# Shaping a minibinder for dynein light chain

Dynein light chain is a small subunit of the dynein motor complex. Our site is made mostly of its β-strands, with a little loop, and our binder has 89 residues. Every structure and change in binding here comes from calculation, not experiment.

Target sequence: MADIKHDSPVSGEASSSPSQQTPKAVIKNVDMSEEMQQESMDIANAAIEKFSVEKDIASSIKKEFDRKYGPTWHVVVGKNFGSYVTHETKHFIYFYIGPLAFLIWRS

Starting binder: MKKKGKDIKIDEKGDINFYDIPEEKLKEYYKNMTKKEIVEEVVEETAEILGVKKSELEYKVENGGSVEIKKKSNKDKAYRMYLEGILEQ

Backbone model:
Amino acid sequence: MADIKHDSPVSGEASSSPSQQTPKAVIKNVDMSEEMQQESMDIANAAIEKFSVEKDIASSIKKEFDRKYGPTWHVVVGKNFGSYVTHETKHFIYFYIGPLAFLIWRS
Amino acid sequence: MKKKGKDIKIDEKGDINFYDIPEEKLKEYYKNMTKKEIVEEVVEETAEILGVKKSELEYKVENGGSVEIKKKSNKDKAYRMYLEGILEQ
């Protein structure tokens, strides 16, 4: 955690510190290998940087998962929602990045 | 499932796919039920959907709003009900 020096002259450091500008993912519920958990969060972060509409973010993540791991992955991006799903064991994750919730599972 | 106030559909494979359930509908449906009653209903409904006895299921209740259910004889799939905000009340 870079404690950006309080009020350093260019305390933003925004010019070259991208890894410190995104909120960390907060995992709420998970049944997934550690490697795939990290990949899920990395792919989600990349999608947020490219798209602003929740459906586009979700579609981007789904396409990447289907490509990397084979079909059929499902992704919901949004805010508070209830869900009831069937998922393949070890292929489910639910986390937040900032105000957005990400539900990713294979079935 | 009329008394649950929601429309759960099962696909051709017998799987429960995602249901986007508005938070206010869930609150209304469960407003007169305790957390224990909600969990029991989810497990019973899952057993009925799967055509098995409850004794053939194992389940885990997690703080923060989920019930994870698996068949003891087949651990390839899990059935997960997630009720963020509802089970915390």

The site includes the target's stretch from N80 to T89, along with nearby residues such as N29, D31, V76, F92, Y94 and W105. Each candidate carries swaps in the binder and is compared with the parent, the best design so far.

## I16Y and E84L

What happens with I16Y and E84L, both in loops? The pair is predicted to weaken binding, and no reliable pose emerges. In the parent, I16 rests on the target's Y84 and hydrogen-bonds to its T86 through the backbone, while E84 hydrogen-bonds to the target's Y94 and Y96. Tyrosine adds bulk and leucine cannot replace those polar bonds, so either could be responsible.

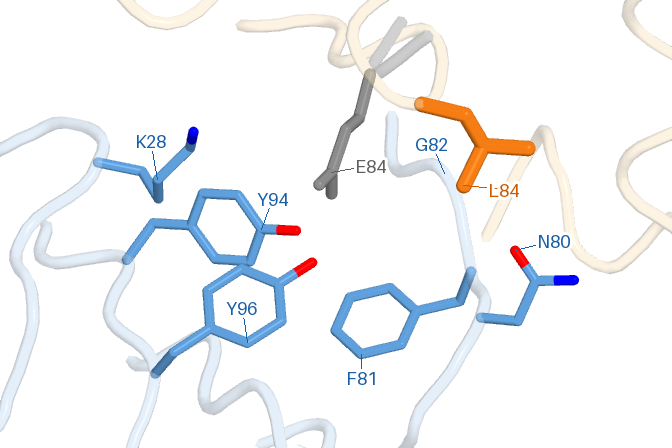
E84L near the target's Y94 and Y96, with the old side chain in gray, the new one in orange and target residues in blue. These views use one predicted model apiece and draw its polar contacts as dashes; the text counts only contacts that most of the models share.

## I16K and N17S

How about I16K, with N17S next door in the first strand? The predicted effect is negative, and the binder's placement becomes uncertain. N17 only grazes the target's Y84 and S107. Putting a charge where isoleucine meets that tyrosine ring seems the likelier problem.

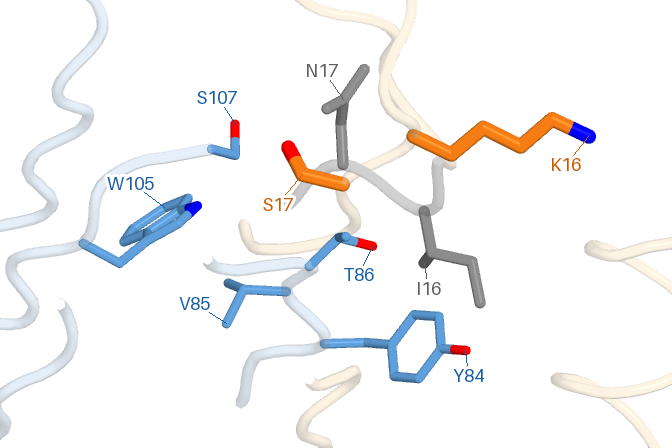
I16K and N17S beside the target's Y84, T86 and S107.

## D15F and I16L

Does the loop accept D15F and I16L? The calculation disfavors them and finds no convincing pose. D15 lies against the target's T86, and phenylalanine is much larger and nonpolar. Leucine keeps isoleucine's greasiness but moves its branch point, so shape may matter at position 16.

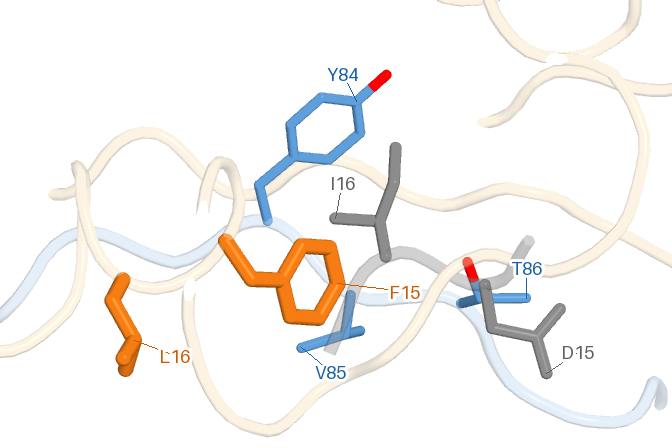
D15F and I16L, laid onto the parent's pose, by the target's Y84, V85 and T86.

## N17Y and R80S

What do the strand swaps N17Y and R80S do? They are predicted to destabilize the complex greatly, leaving no dependable pose. In the binder's fourth strand, R80 pairs backbones with the target's V85, hydrogen-bonds to its N29 and H87, and lies on its F92. Serine lacks that reach, though the larger ring at position 17 may also contribute.

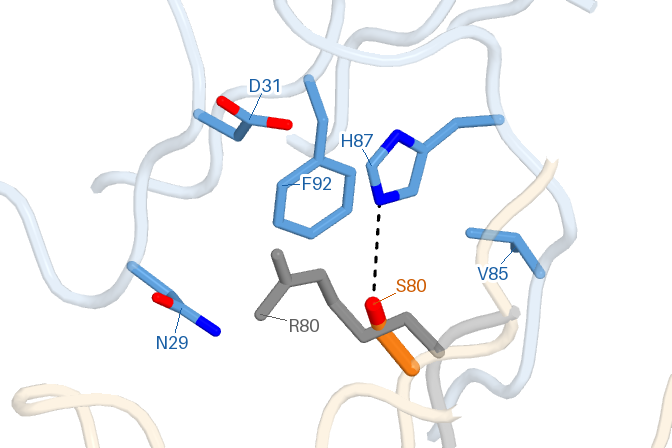
R80S among the target's N29, D31, V85, H87 and F92.

## I16H and E68G

Can I16H work with E68G, in the third strand? This candidate is expected to be a much weaker binder, with no settled pose. Glycine removes an acid close to the target's D31, which should ease repulsion, but it may also loosen the strand. Meanwhile, a polar ring replaces the isoleucine that meets the target's Y84.

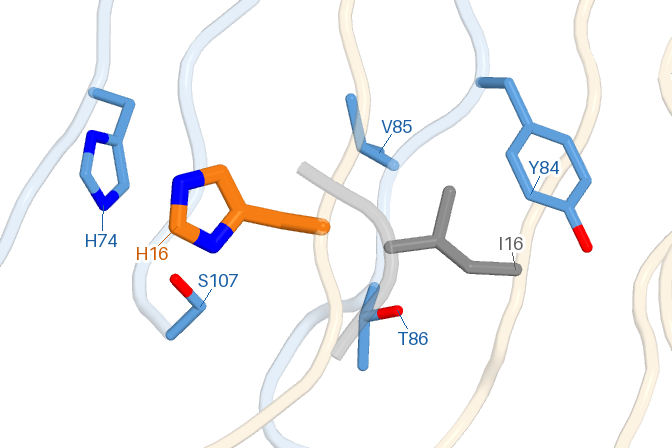
I16H near the target's H74, Y84 and T86.

## D76G and R80E

What follows from the loop swap D76G together with R80E? The predicted effect is strongly negative, and the pose is unresolved. The parent's D76 hydrogen-bonds with the target's T89, and glycine may make that loop too flexible. Glutamate gives up arginine's reach and brings a negative charge toward the target's D31.

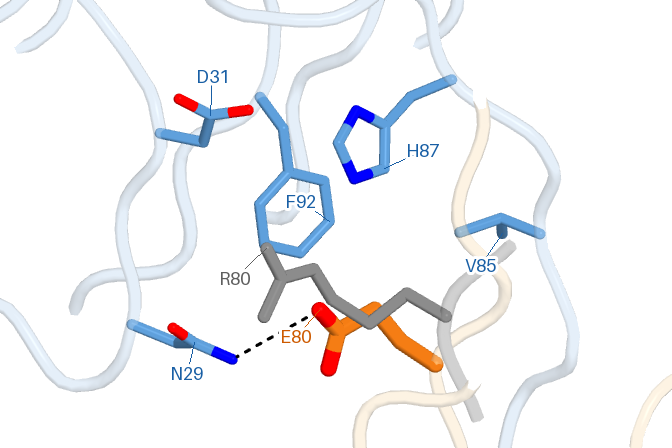
R80E with the target's N29, D31, H87 and F92.

## D15N and T34S

How do the loop swaps D15N and T34S fare? They are predicted to strengthen binding greatly, and this candidate becomes the parent. N15 sits against the target's T86 as aspartate did, now without a charge, and position 34 makes no lasting contact before or after.

The visible change is in the binder's first strand. F18 leaves the target's V76, F81 and S83 and pairs backbones with its Y84, while the binder's Y19 settles onto V76 and S83. This looks like a shift in strand alignment, but neither swap can be credited alone.

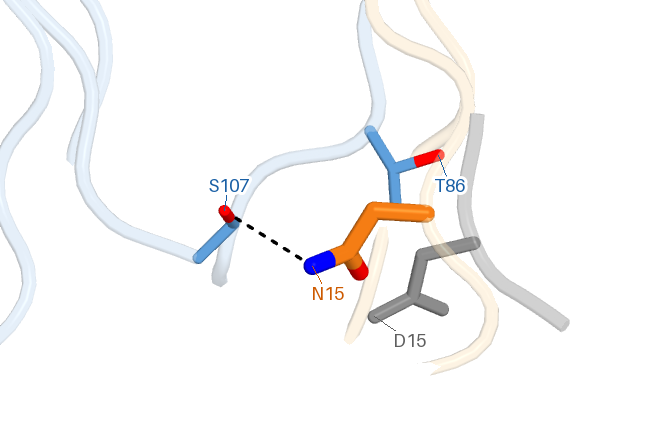
D15N beside the target's T86 and S107.

## E23K and Y79E

What about E23K in the first helix and Y79E in the fourth strand? The calculation strongly disfavors the pair and yields no trustworthy pose. In the parent, E23 leans on the target's F81 and Y79 covers its T86. Reversing one charge and trading an aromatic ring for an acid could disturb both spots.

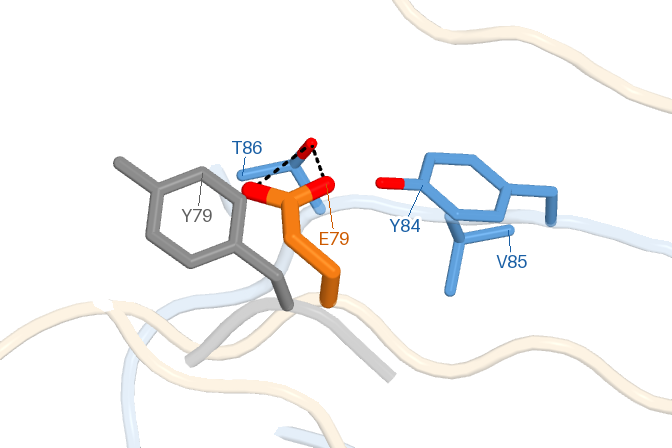
Y79E facing the target's Y84, V85 and T86.

## V42I and K77Y

Is there room for V42I in the second helix and K77Y in the fourth strand? Binding is predicted to weaken. Position 42 loses its faint touch on the target's Y84. Lysine at 77 meets the target's T86, and tyrosine extends that contact to H87 and E88. Losing a positive charge near E88 might offset the broader contact.

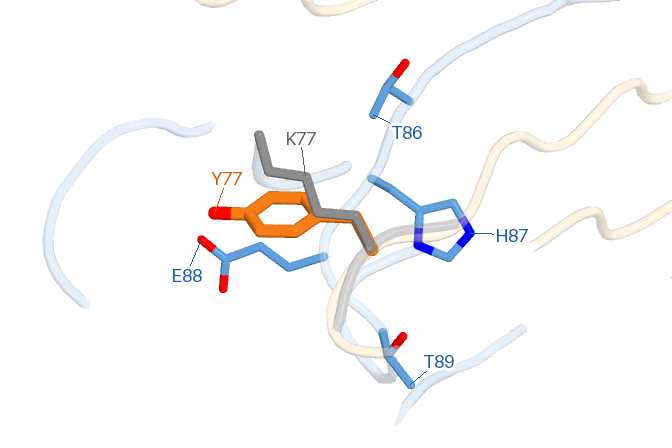
K77Y along the target's T86, H87 and E88.

## I21M and E68D

What comes of the strand swaps I21M and E68D? A much weaker binder is expected, with no clear pose. I21 pairs backbones with the target's G82 and nestles against its G82 and S83, and flexible methionine may hold that strand less well. Aspartate shortens position 68 but keeps the negative charge that faces the target's D31.

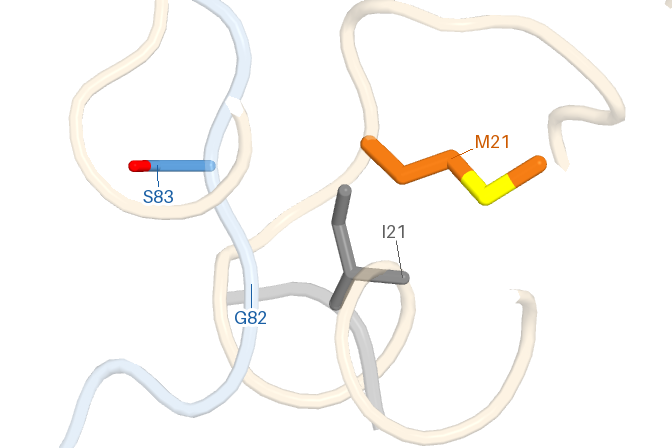
I21M, laid onto the parent's pose, next to the target's G82 and S83.

## N15H and D76N

How do the loops respond to N15H and D76N? These swaps are predicted to destabilize the complex substantially. Histidine keeps the contact with the target's T86 and adds one with its S107. N76 retains backbone pairing with the target's T89 but loses aspartate's other hydrogen bond to it, and the binder's K75 loses its bond to T89 too. Aspartate may help organize this loop.

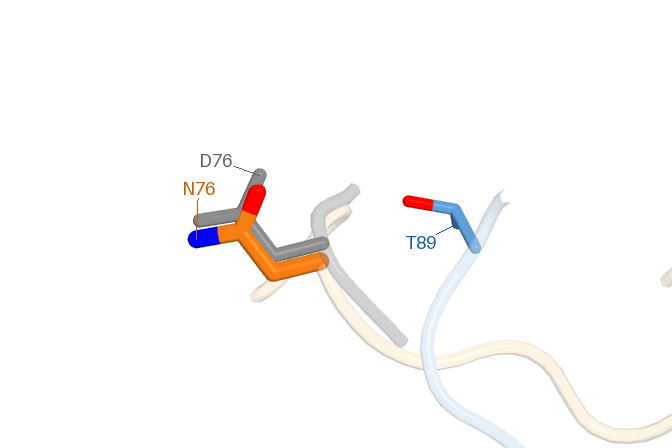
D76N at the target's T89.

## D20G and I86V

What is the effect of D20G in the first strand and I86V in a loop? The calculation favors them, giving a new parent. Position 20 keeps its backbone pairing with the target's G82, and the binder's position 86 has no lasting contact either way.

Elsewhere, the binder's E23 trades contact with the target's F81 for a hydrogen bond to its N80. The binder's E84 also meets N80, and its E62 bonds to the target's N29. Removing the aspartate side chain may let the strand settle, though the swaps are not tested separately.

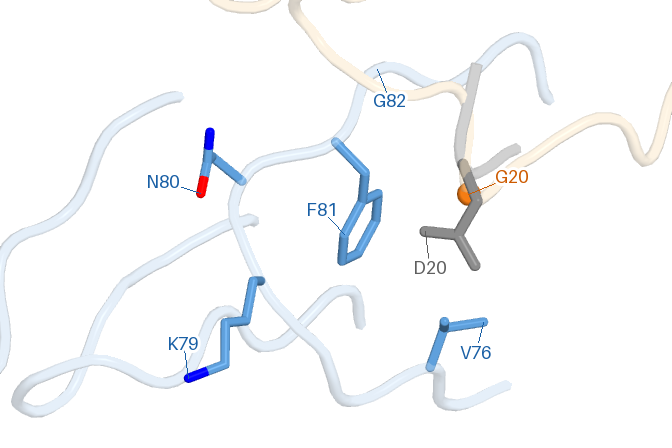
D20G near the target's V76, N80, F81 and G82.

## E23D and D76Y

Where do E23D and D76Y lead? Predicted binding drops sharply, and no pose is convincing. A shorter acid may not reproduce E23's hydrogen bond to the target's N80. Tyrosine, like glycine and asparagine before it, removes the aspartate beside the target's T89, a plausible common thread.

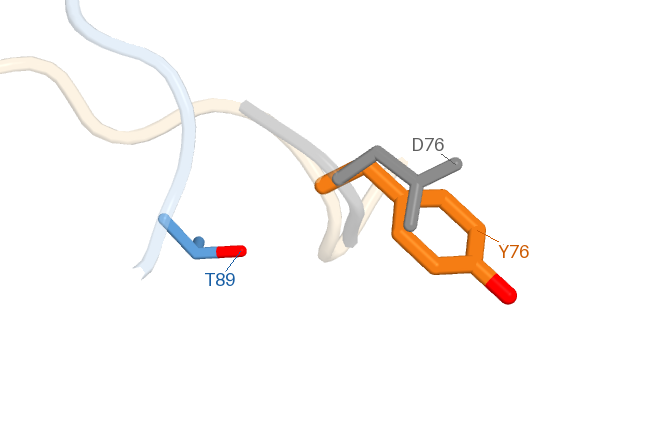
D76Y beside the target's T89.

## G5L and S66A

What do G5L in a loop and S66A in the third strand bring? They are predicted to stabilize the complex and pass into the parent. Position 5 makes no steady contact before or after, and alanine merely brushes the target's N29, where serine had a hydrogen bond. The binder's Y19 also leaves the target's S83, and its E23 and E84 lose hydrogen bonds to the target's N80 and Y94, respectively. The contacts do not explain this gain.

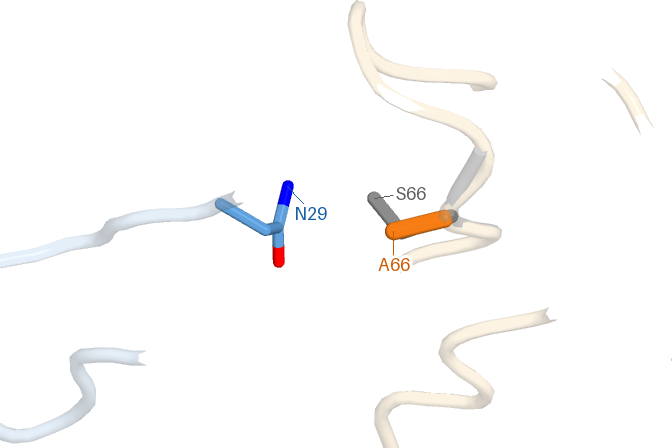
S66A next to the target's N29.

## N63D and M81Q

How does the loop swap N63D combine with M81Q in the fourth strand? The predicted effect is negative. Position 63 loses its backbone hydrogen bond to the target's N29 and only skims K28 and N29. Glutamine still meets the target's Y84, but a polar amide may suit that ring less than methionine does. The binder's Y19 regains the target's S83, while its E23 loses backbone pairing and packing with the target's N80.

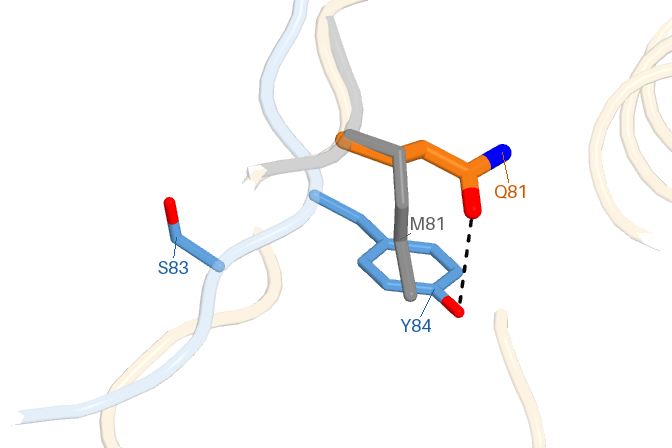
M81Q against the target's S83 and Y84.

## I10L and V67I

Do I10L in a loop and V67I in the third strand matter? Predicted binding is essentially unchanged, so the parent stays. Both swaps are conservative, and neither position makes steady target contact. The binder's E23 exchanges backbone pairing and packing with the target's N80 for a different hydrogen bond, and its E84 regains a bond to the target's Y94.

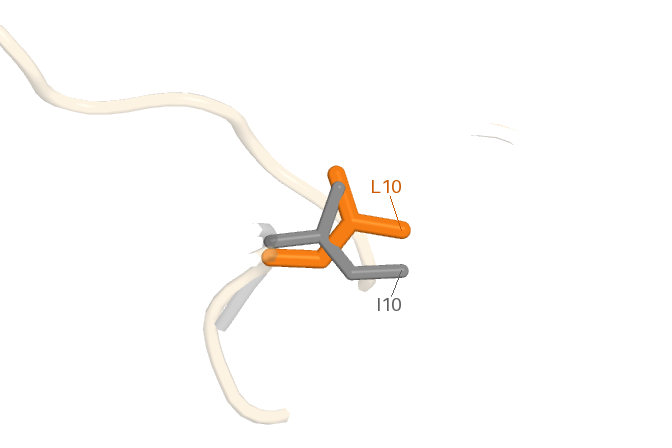
I10L, with no target residue close enough to be drawn.

## F18W and T46I

What about F18W in the first strand and T46I in the second helix? They are predicted to weaken binding greatly. Tryptophan keeps phenylalanine's packing and backbone pairing with the target's Y84, while isoleucine replaces threonine's hydrogen bond to that residue with nonpolar contact. The binder's I49 loses Y84 and its E23 loses pairing and packing with the target's N80, although its Y19 regains the target's S83. Crowding around Y84, the missing hydrogen bond, or both could be the cause.

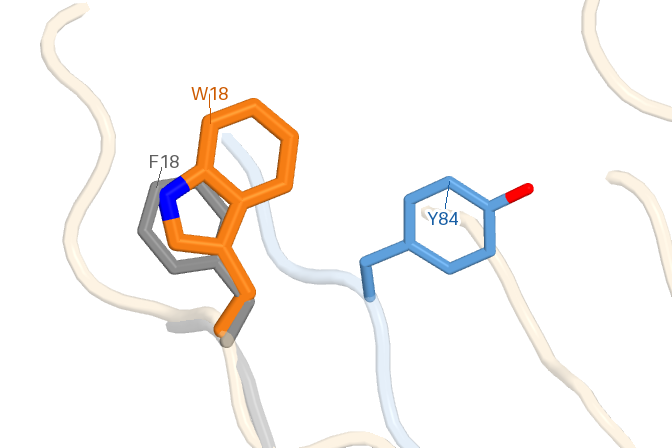
F18W beside the target's Y84.

## What this target wants

The best design carries G5L, D15N, D20G, T34S, S66A and I86V. It is expected to bind much more strongly than the start, and its modelled interface is confident.

Final binder: MKKKLKDIKIDEKGNINFYGIPEEKLKEYYKNMSKKEIVEEVVEETAEILGVKKSELEYKVENGGAVEIKKKSNKDKAYRMYLEGVLEQ

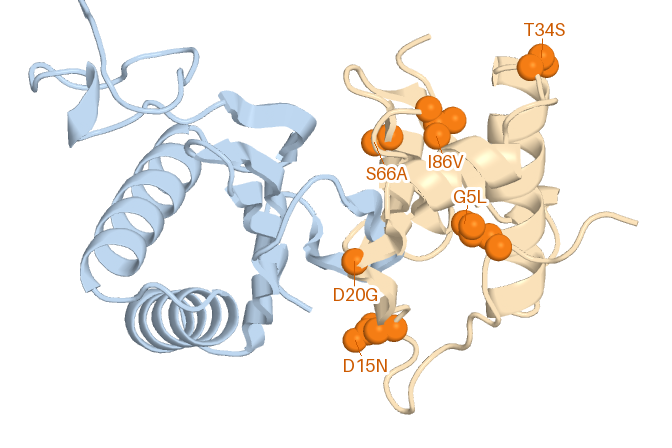
The final complex, with the target in pale blue, the binder in pale orange and side chains that differ from the start as orange spheres.

The predictions favor backbone pairing along the target's N80 to T89. The binder's I16, F18, G20, I21 and E23 form one run of partners, and its D76, A78, R80 and Y82 form another.

Around the target's Y84, they favor the binder's nonpolar I8, I16, F18, I49 and M81, with a hydrogen bond from T46. The target's T86 takes a small neutral amide at binder position 15 and an aromatic ring at 79, and the binder's Y19 covers the target's V76 and W105.

Among the polar positions, they favor aspartate at 76 beside the target's T89, glutamate at 23 by its N80, and asparagine at 63 by its N29. The binder's long, positive R80 reaches the target's N29, H87 and F92 and forms a salt bridge with its D31.

Since swaps come in pairs, each position's preference remains an inference. Still, the predictions argue against replacing the binder's I16, D76 or R80, against adding bulk around the target's Y84, and against assuming that extra contacts make a better design.